# Mutating a minibinder against a bacterial acyltransferase

Target, a bacterial acyltransferase: MIDKGAELVIGDNVELRRNLEIRVHQSSKVEIQSNVRLDRGVRILSTNSATILLEEGVRVGLYSVLNGGDSIKVGRKSLISGFVYLQTSMHGFKNKEVEVQAQGYEHAPVRLESDCWLGTHVVVLPGVTLGKGVVVGSNAVVSKSVEEYKVVGGIPAKEIKERG

Starting minibinder: GFDDEFFGDDLDPEELKQMFQQTIKALEQYVKETENEEERENLKAIIEDIKEHMEEMIEEFEEEEAEQ

Computed backbone of the complex, before any changes:
Amino acid sequence: MIDKGAELVIGDNVELRRNLEIRVHQSSKVEIQSNVRLDRGVRILSTNSATILLEEGVRVGLYSVLNGGDSIKVGRKSLISGFVYLQTSMHGFKNKEVEVQAQGYEHAPVRLESDCWLGTHVVVLPGVTLGKGVVVGSNAVVSKSVEEYKVVGGIPAKEIKERG
Amino acid sequence: GFDDEFFGDDLDPEELKQMFQQTIKALEQYVKETENEEERENLKAIIEDIKEHMEEMIEEFEEEEAEQ
């Protein structure tokens, strides 16, 4: 589903498996560059004025969700396994210093640089950037940005080691 | 792998539900283990949005199966 003000761009040699869903709402954009593979059941949701960019050679595994209330970038050749959730929205009744009626959705982008690898069932929370070559172990919840070439895991994700 | 080979084309609704629930359990564990009260409340709000979306996806999948 694509709203009138929204844009979907799909590059060459993109593989789209069945039960995949792409929703591009409002004035947002989804760009899927060449050689990207989106597996069965993947959900890509773009709203507001966000941009979801899947760079060349990215693979996204079964039933993973890219929830783009703010922008999401997945850098070249990054590998997202199945049942991963990238979240950019925060449901609002923030802290006690803010009146309930002033609450609404807040958003922060999620960025994966090139050559990242996310294991299955990883959740990446709003505002997180994963540097180049970051590896995230399965079942991790990533709440803070990770420097390039680190291996992280656990809940919340913490550094285990550096890549090779 | 990433391909259908791991789950094939015959993933049943109960298996799909269990896979989403695994992610929900991880989020709930994170909330329980977060000691700072302000940080925990912020996490609860984010996590509730994710849980609601996943539960909607499970319902959508179950409705599709029932209509077949």
């Amino acid at each position: 589903m694509i709203d009138k003000g929204a844009e979907l761009v799909i590059g060459d040699n993109v593989e789209l498996r069945r039960n995949l869903e792409i929703r591009v709402h409002q004035s947002s954009k989804v760009e899927i560059q060449s050689n990207v593979r989106l597996d069965r059941g993947v959900r890509i949701l773009s709203t507001n004025s966000a941009t979801i960019l899947l760079e060349e050679g990215v693979r996204v595994g079964l039933y993973s969700v890219l929830n783009g209330g703010d922008s999401i970038k997945v850098g070249r050749k990054s590998l997202i396994s199945g049942f991963v959730y990238l979240q950019t929205s925060m449901h609002g009744f923030k802290n006690k210093e803010v009146e309930v009626q002033a609450q609404g959705y807040e958003h922060a982008p999620v960025r994966l640089e090139s050559d990242c690898w996310l294991g299955t069932h990883v959740v990446v929370l709003p505002g997180v950037t994963l540097g180049k070559g970051v590896v995230v172990g399965s079942n991790a919840v990533v709440s803070k940005s990770v420097e390039e070439y680190k291996v992280v895991g656990g809940i919340p994700a913490k550094e285990i080691k550096e890549r090779g | 792998g990433f391909d259908d080979e791991f789950f094939g084309d015959d993933l049943d609704p109960e298996e799909l539900k269990q896979m989403f629930q695994q992610t929900i359990k991880a989020l709930e564990q994170y909330v329980k283990e977060t000691e700072n009260e302000e940080e925990r409340e912020n996490l609860k709000a984010i996590i509730e949005d994710i849980k609601e979306h996943m539960e909607e996806m499970i319902e959508e999948f179950e409705e599709e199966e029932a209509e077949q």

Every structure and change in binding described here was predicted by computation, and none was measured.

## F2->V/D3->N/L16->A/H53->A

Binder F2 and D3 had no lasting contacts, L16 rested against target Y63 and F83, and H53 lay against target Y85 and hydrogen-bonded to it. The combination was predicted to be unfavorable, so the starting sequence remained the working design.

V2 and N3 found no partners, both alanines only grazed the target, and the binder shifted. Shortening the side chains at 16 and 53 probably removed useful support, though neither mutation was tested alone.

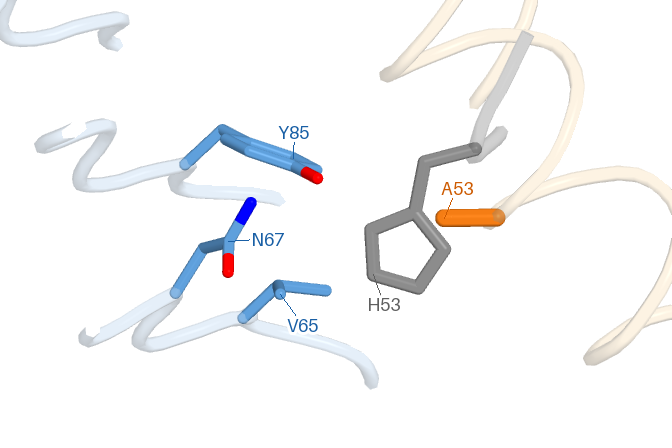
H53->A near target V65, N67 and Y85, with the old side chain gray, the new one orange and target residues blue. Throughout, dashed lines are the polar contacts of just the one model drawn; some don't hold up in repeat predictions, and the text doesn't count them.

## M19->H

M19, in the binder's second helix, touched target F83 and hydrogen-bonded through its backbone to target H121. The variant's predicted grip was far tighter than before, and it became the working design.

H19 kept the F83 contact and now nestled against H121 as well as hydrogen-bonding to it. A flat, polar ring plausibly suited this pair of aromatic neighbors. Elsewhere, binder E65 gained a salt bridge to target R40.

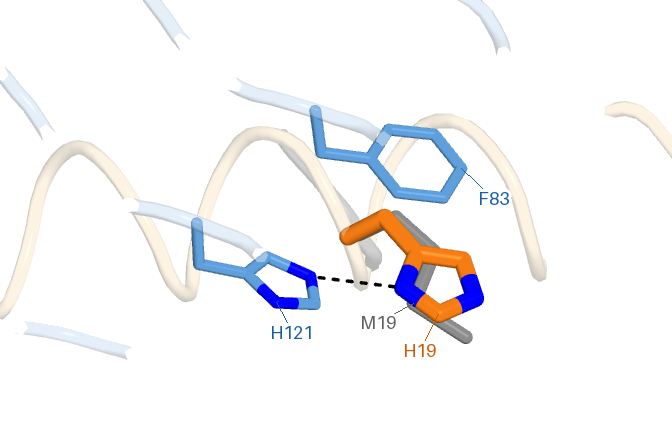
M19->H beside target F83 and H121.

## F61->W

F61, in the binder's third helix, lay against target R40 and Y63. Tryptophan here was expected to weaken binding and was not kept.

W61 retained Y63 but lost R40, and the distant hydrogen bond from binder T23 to the backbone of target F83 disappeared. The larger ring may have fitted poorly enough to disturb the binder's seating.

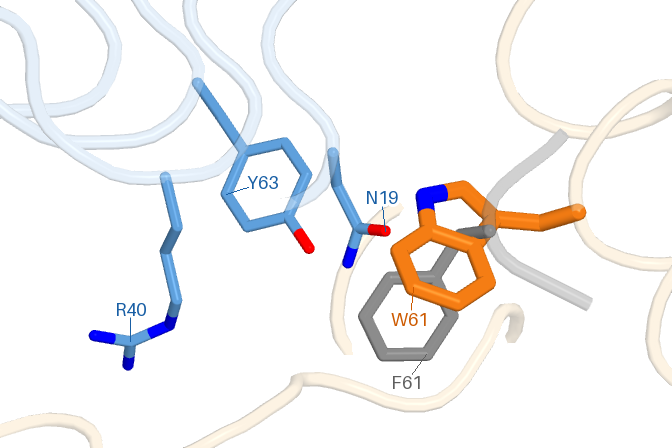
F61->W near target N19, R40 and Y63.

## A26->N/E38->K/E41->K/I50->Y

Binder A26 only brushed target N139, V141 and I155. Binder E38 touched target K94, E41 touched F93, and I50 touched Y85. Predicted binding after these mutations was stronger, and all four entered the working design.

N26 hydrogen-bonded to target N139 and the backbone of H121 while leaning on I155. K38 met F93, K41 had no stable partner, and Y50 stayed against Y85. Asparagine's amide, which both donates and accepts hydrogen bonds, offered an appealing explanation, but its share of the gain could not be separated.

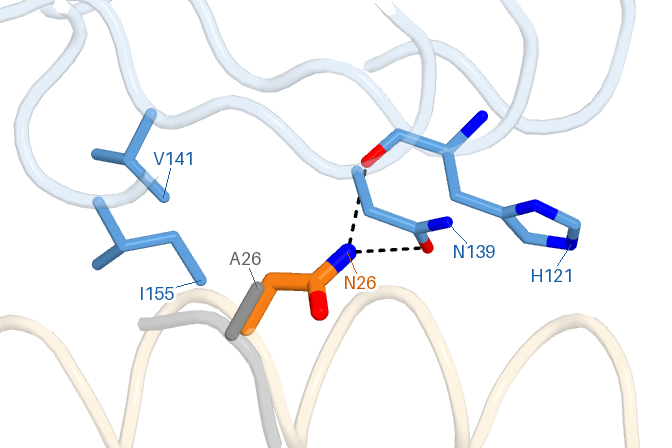
A26->N among target H121, N139, V141 and I155.

## H19->W/H53->Q/M57->W/F61->Y

Binder H19 engaged target F83 and H121. H53 now hydrogen-bonded to target R43 and N67 and covered L45 and V65, while M57 lay across R43, Y63 and V65, and F61 met R40. This variant's interface was modelled to bind far worse, and it was dropped.

W19 and W57 kept their predecessors' neighbors, but Q53 and Y61 made only glancing contact. The added bulk may have crowded the interface while the hydrogen bonds at 53 were lost, though no single mutation could be blamed.

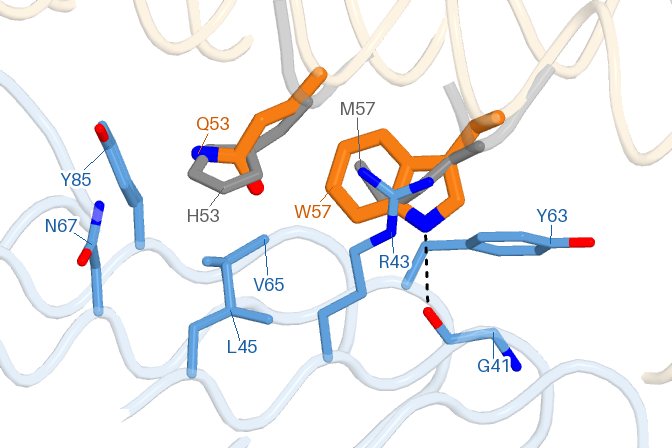
M57->W and H53->Q near target R43, L45, Y63, V65, N67 and Y85.

## H19->M/Y50->M/H53->R/E60->D

Binder H19 and H53 had the contacts just described, Y50 touched target Y85, and E60 formed a salt bridge with target R43 near the like-charged E21. Predicted affinity held, and the working design stayed as it was.

The binder shifted, with M19 still at F83 and H121, M50 at Y85, and D60 bridging to R43. R53 touched only L45. The contacts did not explain why undoing the earlier histidine mutation cost nothing overall; the accompanying changes may have compensated.

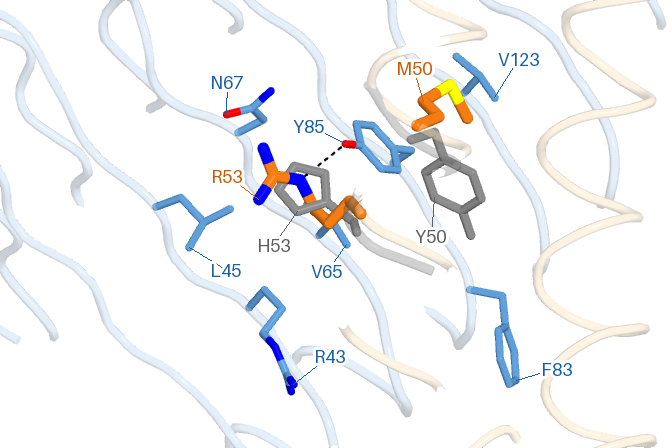
H53->R and Y50->M near target R43, L45, V65, N67 and Y85.

## G1->Y/F7->W/F20->I/M57->K

Binder G1 skimmed target R37 and R59, F7 touched L62, F20 lay against Y63 and F83, and M57 spanned R43, Y63 and V65. The predicted effect was unfavorable, and the variant was set aside.

Y1 grazed target W117, W7 kept L62, and I20 lost Y63. K57 formed a salt bridge with target E21 and a hydrogen bond to the backbone of N19, but sat near the positive R43, which lost its bridge to binder E60. Repulsion may have outweighed the new bonds, although the other mutations could also have contributed.

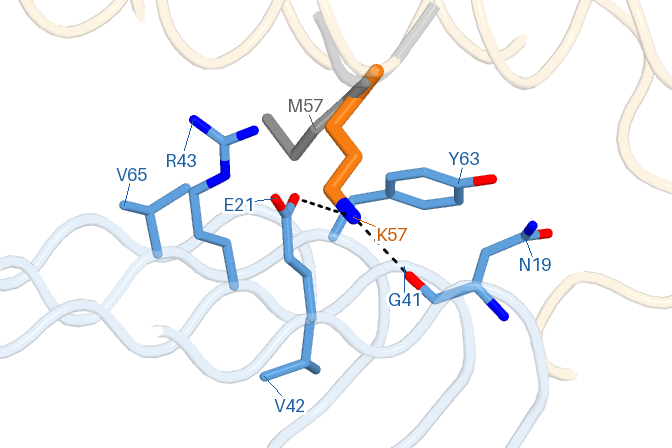
M57->K near target N19, E21, R43, Y63 and V65.

## E67->A

E67, near the binder's C-terminus, had no persistent target contact. The variant's computed grip was no tighter or looser than before, and it was not adopted.

A67 likewise touched nothing, suggesting that this position lay outside the interface.

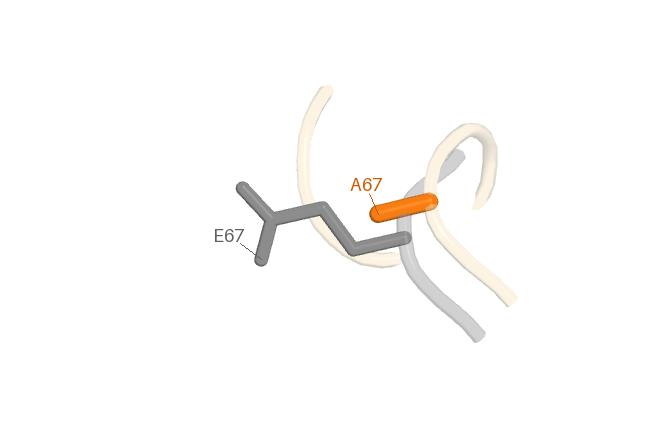
E67->A, with no target residue close enough to draw.

## Q22->S/D49->K/E56->D/M57->A

Binder Q22 touched target H121 and hydrogen-bonded to N139, while D49 hydrogen-bonded to N67, Y85 and Q87. Binder E56 formed salt bridges with target R23 and R43, and M57 covered R43, Y63 and V65. The mutations were expected to leave binding about as it was, and none was retained.

S22 kept only H121, D56 only R43, and A57 only Y63, while K49 made no hydrogen bonds. The contacts did not account for this tolerance, though polar bonds can add little when water is an equally good partner.

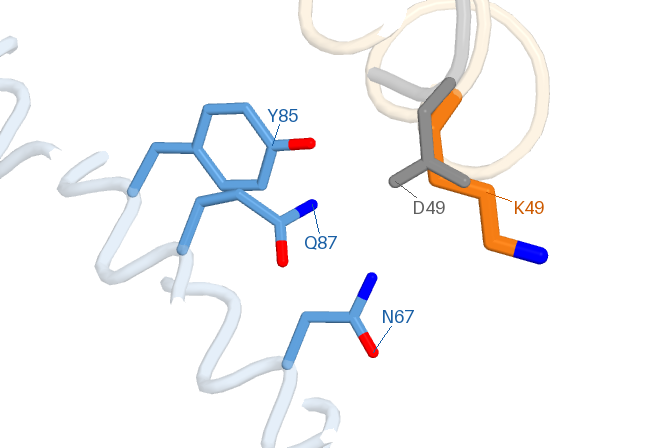
D49->K beside target N67, Y85 and Q87.

## E60->A

Binder E60 sat between an attractive charge, target R43, and a repulsive one, target E21. Predicted binding after the mutation was essentially the same, so the working design kept its glutamate.

A60 merely brushed target N19. Losing the attraction and the repulsion together may have cancelled out.

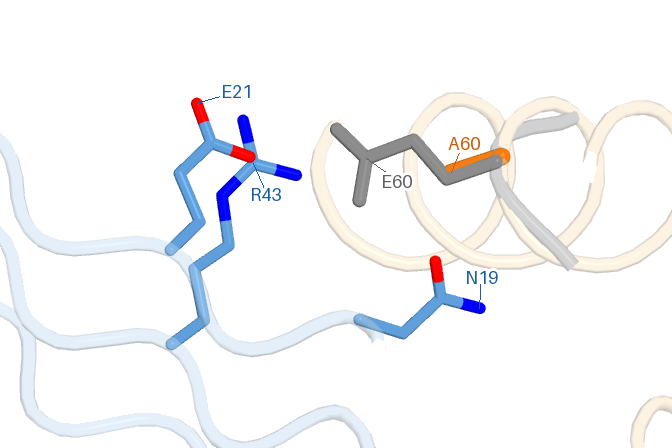
E60->A near target N19, E21 and R43.

## F6->I

F6, in the binder's first helix, had no stable partner on the target. The variant's interface was predicted to bind no differently, and it was not taken forward.

I6 also stayed clear of the target, which probably explained why its shape mattered little.

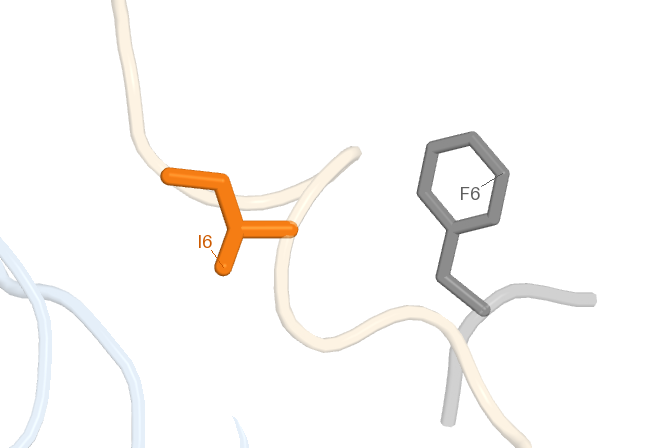
F6->I, with the old binder laid onto the new pose and no target residue near enough to draw.

## A45->S

Binder A45 rested against target H91. With serine in its place, computed affinity held, and the working design was unchanged.

S45 added a hydrogen bond to the backbone of H91, while binder L43 lost touch with target L125. The new bond may only have repaid the cost of taking the hydroxyl out of water.

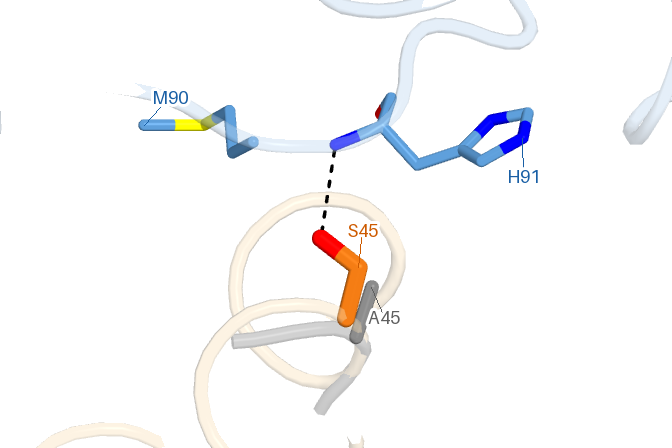
A45->S beside target M90 and H91.

## F2->N/D4->G/N42->R/Y50->M

Binder F2 had no regular contact, D4 formed a salt bridge with target R17, N42 touched M90 and F93, and Y50 touched Y85. The set had no appreciable predicted effect and was not kept.

The binder shifted, and neither N2 nor G4 engaged the target. R42 kept M90 and bridged to target E106, and M50 stayed on Y85. One salt bridge may simply have replaced another.

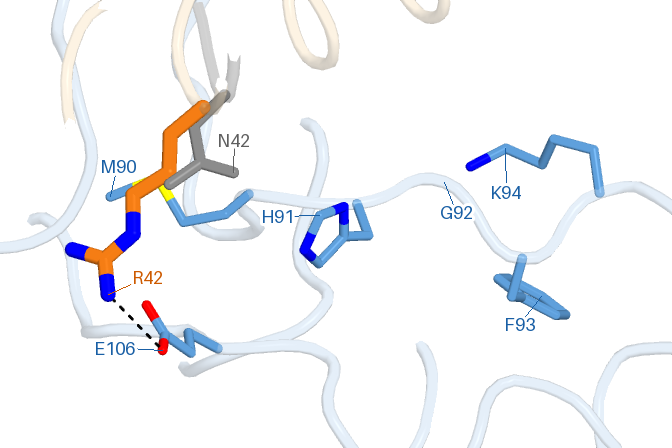
N42->R near target M90, H91, F93, K94 and E106.

## D3->F

Binder D3 had only slight contact with target R17. The variant's modelled grip was about as tight as before, so aspartate remained.

F3 settled against target W117. A contact made from this probably flexible end of the chain may have been too easily broken to help.

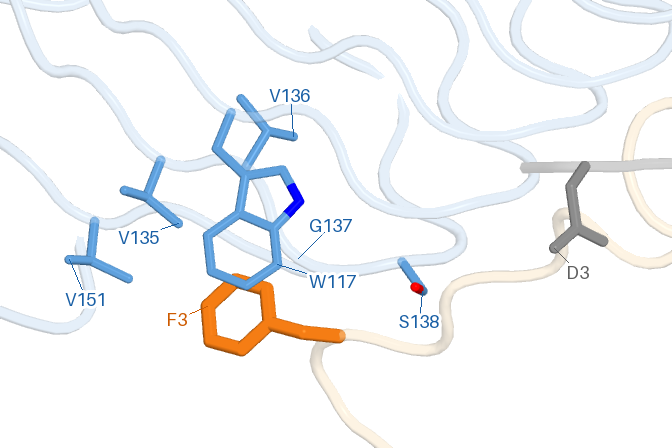
D3->F near target W117, V135 and V151, with the old binder laid onto the new pose.

## F20->L

Binder F20 lay against target Y63 and F83. Leucine was expected to leave binding much as it was, and was not adopted.

L20 kept F83 but lost Y63, and binder L16 came away from F83. A smaller hydrophobic side chain apparently sufficed. Isoleucine had lost Y63 too, so that loss alone was unlikely to explain the earlier variant's weaker predicted binding.

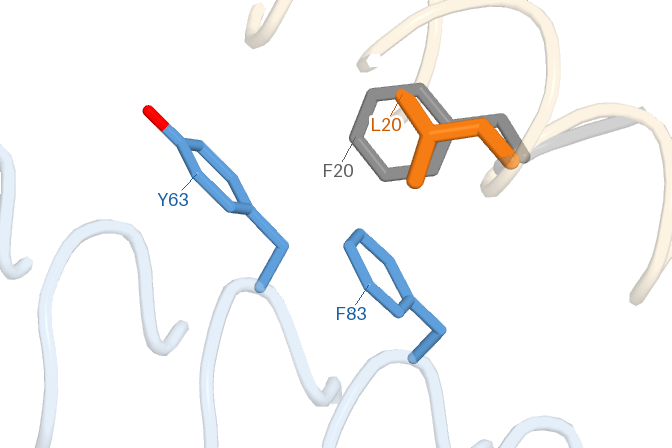
F20->L beside target Y63 and F83.

## F2->Y/N26->D/F61->M/E64->F

Binder F2 lacked a partner, N26 hydrogen-bonded to target N139 and the H121 backbone, and F61 touched R40. Binder E64 touched target N19 and formed salt bridges with R18 and R40. Predicted binding after these mutations was weaker, and they were discarded.

Y2 remained free, while M61 and F64 scarcely reached the target. D26 kept N139 and I155 but lost the H121 bond, plausibly because a carboxylate cannot donate a hydrogen bond. That loss and the release of the arginines were both possible causes.

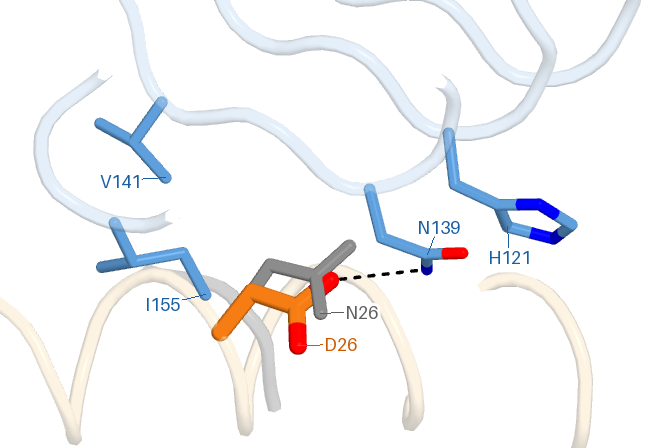
N26->D among target H121, N139, V141 and I155.

## The resulting design and what the predictions favored

The best design carried M19->H/A26->N/E38->K/E41->K/I50->Y. It had a confidently modelled interface and was predicted to bind far better than the start.

Final minibinder: GFDDEFFGDDLDPEELKQHFQQTIKNLEQYVKETENEKERKNLKAIIEDYKEHMEEMIEEFEEEEAEQ

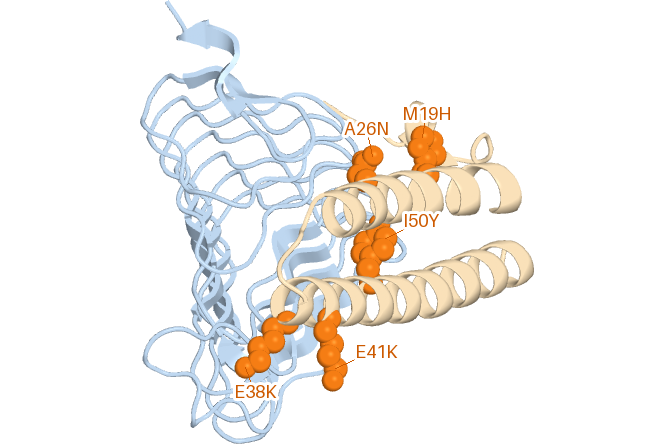
The final complex, with the target pale blue, the binder pale orange and side chains that differ from the start as orange spheres.

The binder's second and third helices carried most of the interface. In the second, the predictions favored histidine at 19, against target F83 and H121, the only mutation to help on its own. Asparagine at 26, bonding to target H121 and N139, had support only from combined mutations. Position 20 accepted phenylalanine or leucine against target F83. Binder Y30, spanning target V141, S143, I155 and P156, and I46, against target Y85, Q87, M90 and P126, made broad contacts but were never varied.

In the third helix, the predictions favored keeping phenylalanine at 61 and were consistent with acidic E64 and E65 facing the target's R18 and R40 patch. Tyrosine or methionine at 50 served against target Y85. Histidine at 53 and methionine at 57 fitted the surface around target R43 and V65, although arginine and alanine, respectively, were tolerated in combinations.

The clearest thing to avoid was tryptophan at 61. Alanine or glutamine at 53, tryptophan or lysine at 57, and aspartate at 26 were suspect, having appeared only within combinations predicted to bind worse. Single mutations near the chain ends, or an extra hydrogen bond at 45, brought no predicted gain.